Student: The target is a DUF6894 domain-containing protein from Methylobacterium: MPRYFFDTNDGLDFRDHIGCEFRDQAALRRGALKAITGLLAAGSEKCDSYSVVLQVRDEQDETIFVIRSVCQIDIQDKF

The starting binder is a nanobody, numbered sequentially along its chain: QVQLQESGGGLVQPGGSLRLSCAASGSTSSINIMGWYRQAPGKQRELVAAIYIFGLIDYADSVKGRFTISRDNAKNTVYLQMNSLKPEDTAVYYCTALAKGGNKFYWGQGTQVTVSS

Co-folded model of the target and the binder:
Amino acid sequence: MPRYFFDTNDGLDFRDHIGCEFRDQAALRRGALKAITGLLAAGSEKCDSYSVVLQVRDEQDETIFVIRSVCQIDIQDKF
Amino acid sequence: QVQLQESGGGLVQPGGSLRLSCAASGSTSSINIMGWYRQAPGKQRELVAAIYIFGLIDYADSVKGRFTISRDNAKNTVYLQMNSLKPEDTAVYYCTALAKGGNKFYWGQGTQVTVSS
């Protein structure tokens, strides 16, 4: 199965040297969306504003797609 | 800086099971991937299993269906459940962690797994 690499940046760069195999593009898209959602949830537990960029690369080191995401918690009065 | 401490290795008969543990300490909030590599005498170190902080898992083909990696994020600990062990699984198993900010690779000291009658 093709292997894809999940680079992240949330203020610190991370280059994925391991990678994961995915059967097809639909599985890859689901995996990437799950990854970015989990990262946002974890990063937002202690911060009201958190952003992370996920870059997916193939074995030829070519970028397949990029997901840019932001979670911002706006606290209203009396909370 | 991350420190890794492996445990759980030993001698086991073919078909047996072992569970490896690796506890991470230090700057653990920067870790994105933890995993296990192994190296048999005269061979290159090879990936066994890896688990991403966001839950993706990768296994070497040679261990699929027999080994299970899991992670306790609260304890910064990974486990490798090794079932149906074969003599070819004999190796030193190294815990590894990959961290943000400069692509830092961290390694434990290794734990010996020996599968022999």

Tutor: All structures and outcomes here are computed, and none has been tested by experiment.

Student: The first trial combines L56F and D58E in CDR2 with L98G in CDR3. What happens?

Tutor: The score is essentially unchanged. F56 keeps leucine's contacts with target F6, C20 and F22 and adds G31 and A35, while G98 gives up most contact with target F14 and I18. E58 retains the salt bridge to target R3. Gains and losses may cancel, and the starting design remains the current lead.

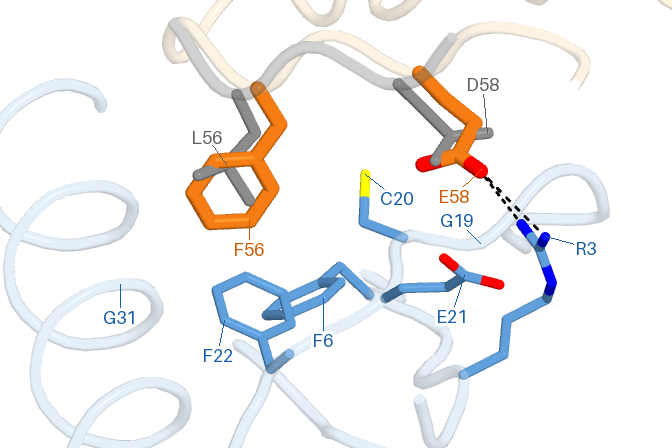
L56F and D58E near target R3, F6, C20 and F22, with old side chains gray, new ones orange and target residues blue. Dashes in these pictures mark polar contacts in a single prediction; the text counts only contacts that most of the models share.

Student: What about L98P alone?

Tutor: It is predicted to bind far worse. Proline still meets target F14 and I18, though binder N103 loses its hydrogen bond to the backbone of target R15. Since the set containing glycine here was tolerated, I suspect proline's ring strains the loop.

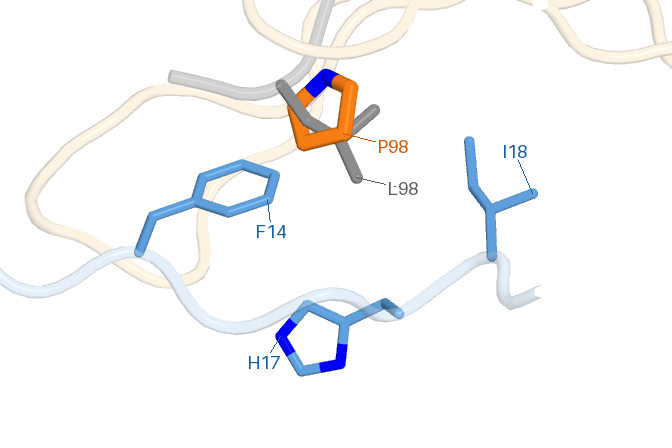
L98P beside target F14, H17 and I18.

Student: And D58T?

Tutor: The calculation favors it, making this the current lead. Aspartate formed a salt bridge with target R3 but sat near the negative target E21. Neutral threonine hydrogen-bonds to R3 and still touches target C20, so relief from repulsion probably outweighs the lost salt bridge.

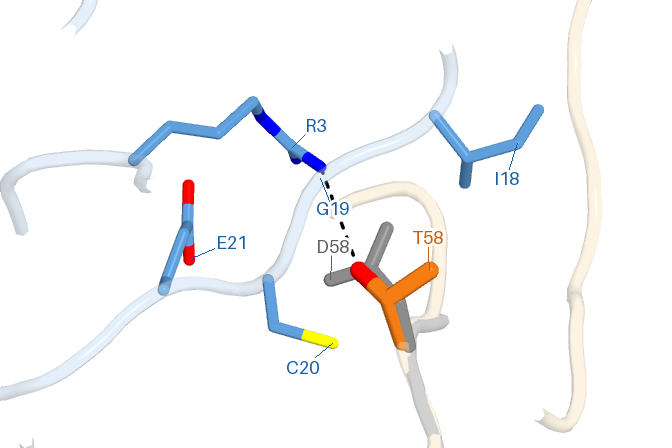
D58T with target R3, C20 and E21.

Student: How does N32M, in CDR1, fare?

Tutor: It is superior by the score and joins D58T in the current lead. Asparagine hydrogen-bonded to target T8 and touched F14, whereas methionine rests against both. A flexible, nonpolar side chain seems to suit this patch better than a polar amide.

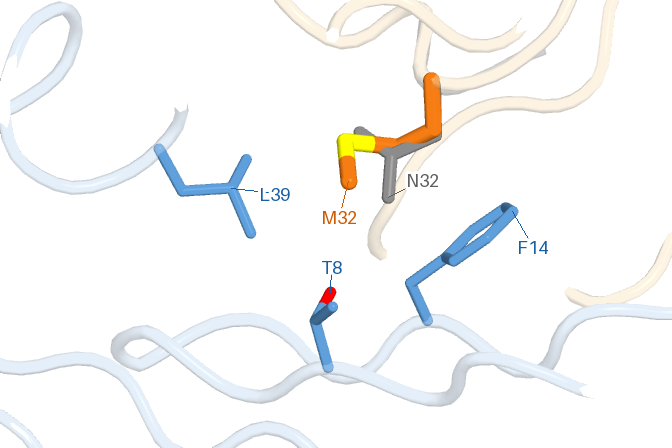
N32M near target T8, F14 and L39.

Student: Suppose we combine Y52L, I57L and G101Y.

Tutor: That is predicted to diminish binding greatly. In CDR2, Y52 hydrogen-bonded to target D16 and the backbone of G19. Leucine lies against target G19 and C20 but cannot make those bonds. Binder position 57 still only grazes C20, and Y101 keeps the backbone bond to target D13. Losing Y52 is the likeliest cause, though this trial does not isolate it.

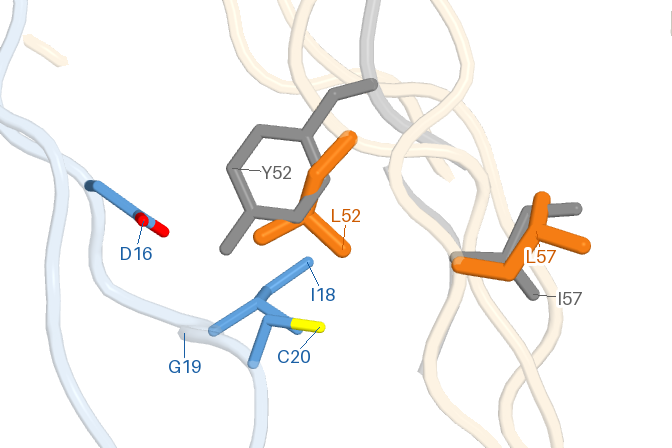
Y52L and I57L near target D16, G19 and C20.

Student: What does N103E do in CDR3?

Tutor: The score hardly moves. In the current lead, N103 only brushes target H17, and glutamate merely brushes R15 and H17. The new charge finds no firm partner.

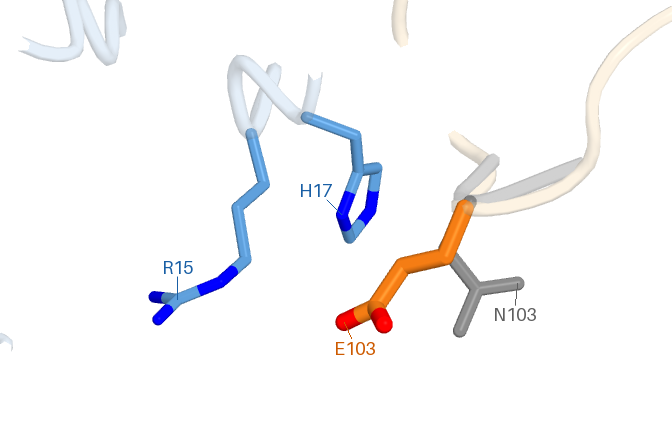
N103E beside target R15 and H17.

Student: And A99L, in the same loop?

Tutor: The calculation is indifferent to it. Both alanine and leucine make only glancing contact with target F14, so the extra bulk apparently has little to press against.

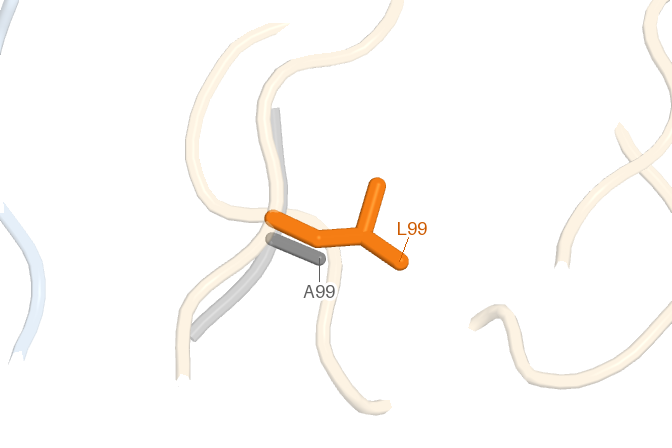
A99L, with no target residue close enough to be drawn.

Student: What comes of F105S?

Tutor: It is predicted to bind about as well. Phenylalanine in CDR3 lay against target H17 and I18, while serine has no lasting contact. The ring seems dispensable despite touching the target.

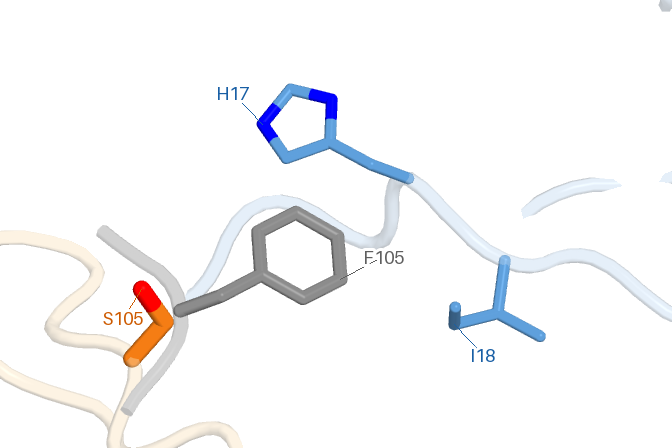
F105S near target H17 and I18.

Student: How about L98H?

Tutor: It ties with the current lead. Histidine takes over leucine's contacts with target F14 and I18, although binder F105 loses touch with target H17. This position evidently accepts a more polar side chain.

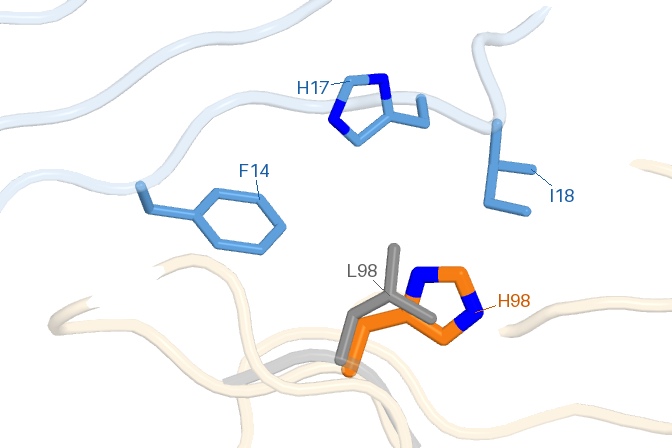
L98H with target F14, H17 and I18.

Student: What if I57T, L98S and F105P come together?

Tutor: Predicted binding stays about level. T57 skims target C20 as isoleucine did, S98 keeps target F14 but loses I18, and P105 drops away from H17 and I18. This suggests that the large nonpolar side chains at 98 and 105 are not essential.

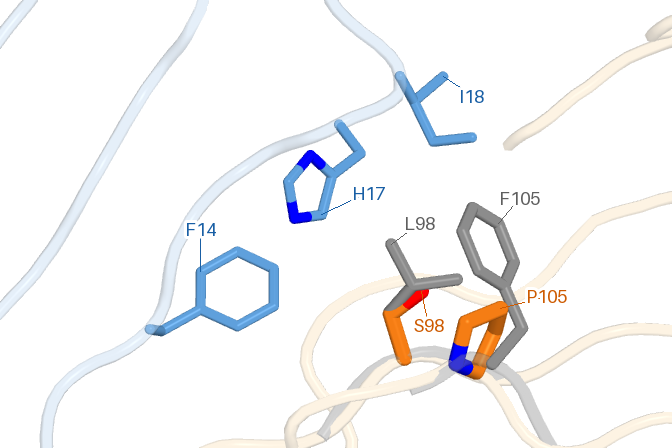
L98S and F105P near target F14, H17 and I18.

Student: What is the outcome for Y52D?

Tutor: It is far inferior by the score. Aspartate keeps none of tyrosine's contacts with target D16, G19 and C20, and binder F54 also loses target F6. The side chain is probably too short, and its negative charge is a poor match for D16.

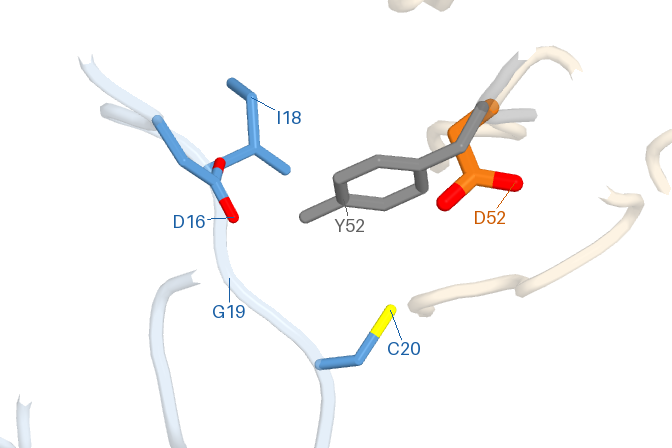
Y52D near target D16, G19 and C20.

Student: And Y52G?

Tutor: The calculation strongly disfavors it. Glycine makes no stable contact with the target. It introduces no charge, so losing tyrosine's ring and hydrogen bonds appears sufficient to explain a large drop.

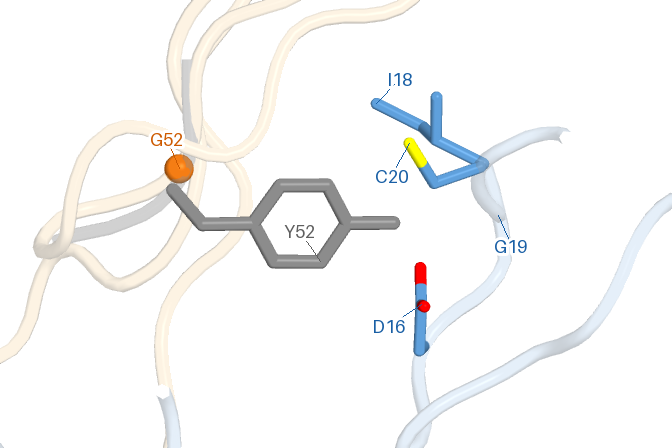
Y52G near target D16, I18, G19 and C20.

Student: Now take I33V, T58P and N103D.

Tutor: Together they leave the score much the same. In CDR1, V33 preserves isoleucine's contacts with target F14 and I18. P58 keeps target C20 but loses the hydrogen bond to R3, while D103 gains one to target H17. The salt bridge from binder K64 to target E21 also disappears. Either these polar contacts matter little or the changes offset one another.

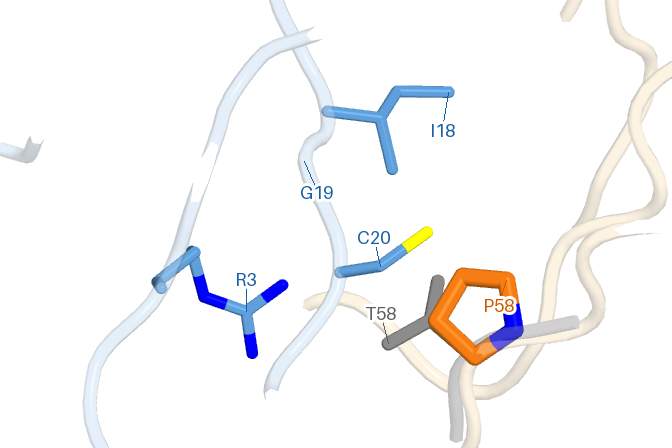
T58P beside target R3, G19 and C20.

Student: What about I33V with L98A and G101A?

Tutor: There is no appreciable change in predicted binding. V33 again touches target F14 and I18, while A98 retains only F14. A101 keeps the bond to target D13, which joins backbone to backbone and needs no particular side chain.

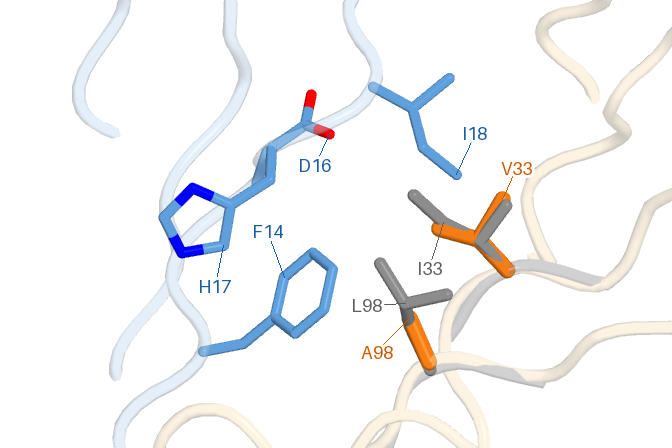
I33V and L98A near target F14 and I18.

Student: And G101E alone?

Tutor: It is neither favored nor disfavored. The backbone bond to target D13 survives, and glutamate adds contact with target L12 to no evident benefit. The backbone seems to do the work here.

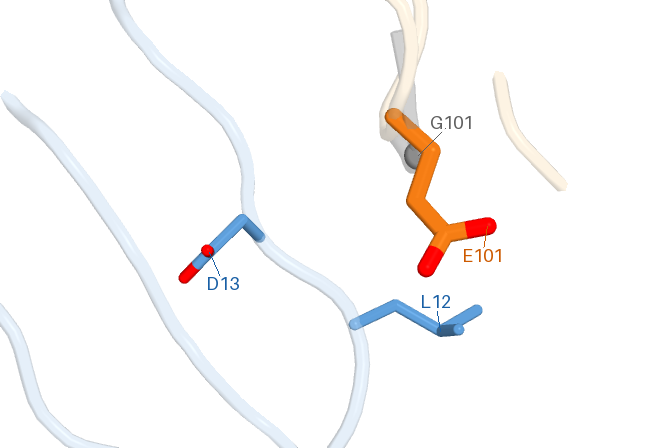
G101E with target L12 and D13.

Student: How do Y52S, I57P and F105H fare?

Tutor: They are predicted to bind much worse. S52 loses tyrosine's hold on target D16, G19 and C20, probably because its hydroxyl cannot reach as far. P57 still grazes C20, and H105 loses target H17 and I18. Earlier trials point to position 52, although proline at 57 could contribute.

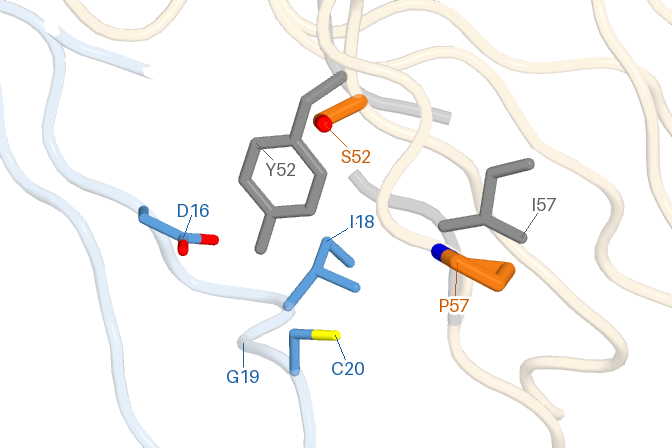
Y52S and I57P near target D16, G19 and C20.

Student: What happens with G55E in CDR2?

Tutor: It scores on a par with the current lead. Glycine lightly touched target K34. Glutamate could in principle pair with that lysine, but it forms no persistent contact.

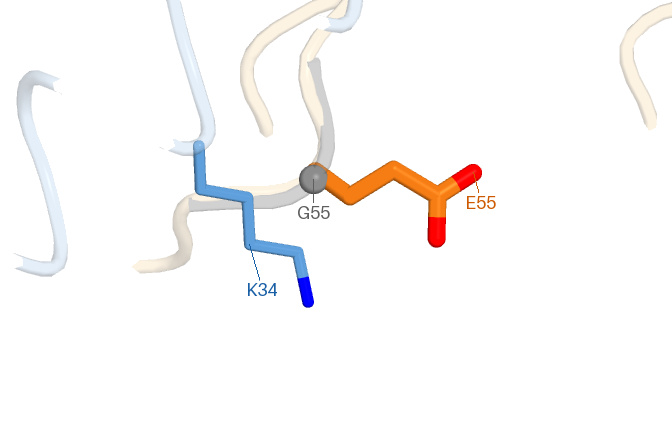
G55E near target K34.

Student: And I53V, F54Y and A99L together?

Tutor: They are predicted to boost binding, and all are carried into the current lead. In CDR2, V53 eases away from target L39, and Y54 keeps phenylalanine's contacts with target F6, A35 and L39. L99 still just skims target F14. Meanwhile binder M32 shifts from target T8 to L39, and binder L56 gains target G31. A99L alone was neutral, which hints at the CDR2 pair, but the contacts give no clear explanation and no single mutation can take the credit.

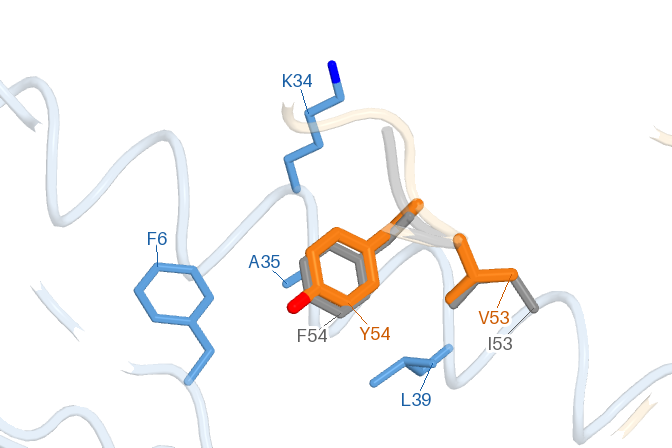
F54Y and I53V near target F6, K34, A35 and L39.

Student: Which design is best overall?

Tutor: That last one, carrying N32M, I53V, F54Y, D58T and A99L. It is far superior to the start by the score, and its interface is predicted with confidence.

Its sequence is: QVQLQESGGGLVQPGGSLRLSCAASGSTSSIMIMGWYRQAPGKQRELVAAIYVYGLITYADSVKGRFTISRDNAKNTVYLQMNSLKPEDTAVYYCTALLKGGNKFYWGQGTQVTVSS

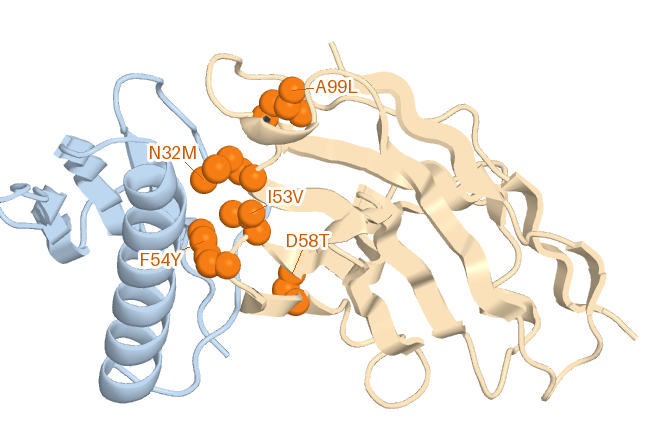
The final complex, with the target pale blue, the binder pale orange and side chains that differ from the start as orange spheres.

Student: So what does this target want from a binder?

Tutor: Above all, the predictions favor tyrosine at binder position 52, lying against target D16 and C20 and hydrogen-bonding to D16 and the G19 backbone. Every design that replaced it was predicted to bind far worse.

Around it, they favor methionine over asparagine at 32, against target F14, and neutral threonine over aspartate at 58, near target C20 and E21. The best design also has an aromatic ring at 54 and a nonpolar side chain at 56 against target F6 and the neighboring helix, with I33 covering target F14 and I18.

In CDR3, the backbone at 101 bonds to target D13 with every side chain tried. Binder K100 pairs with target D10 and framework K64 with target E21, though neither lysine was varied. Positions 98, 99, 103 and 105 tolerate considerable change. What the predictions warn against is losing Y52, putting proline at 98 and, probably, a negative charge at 58.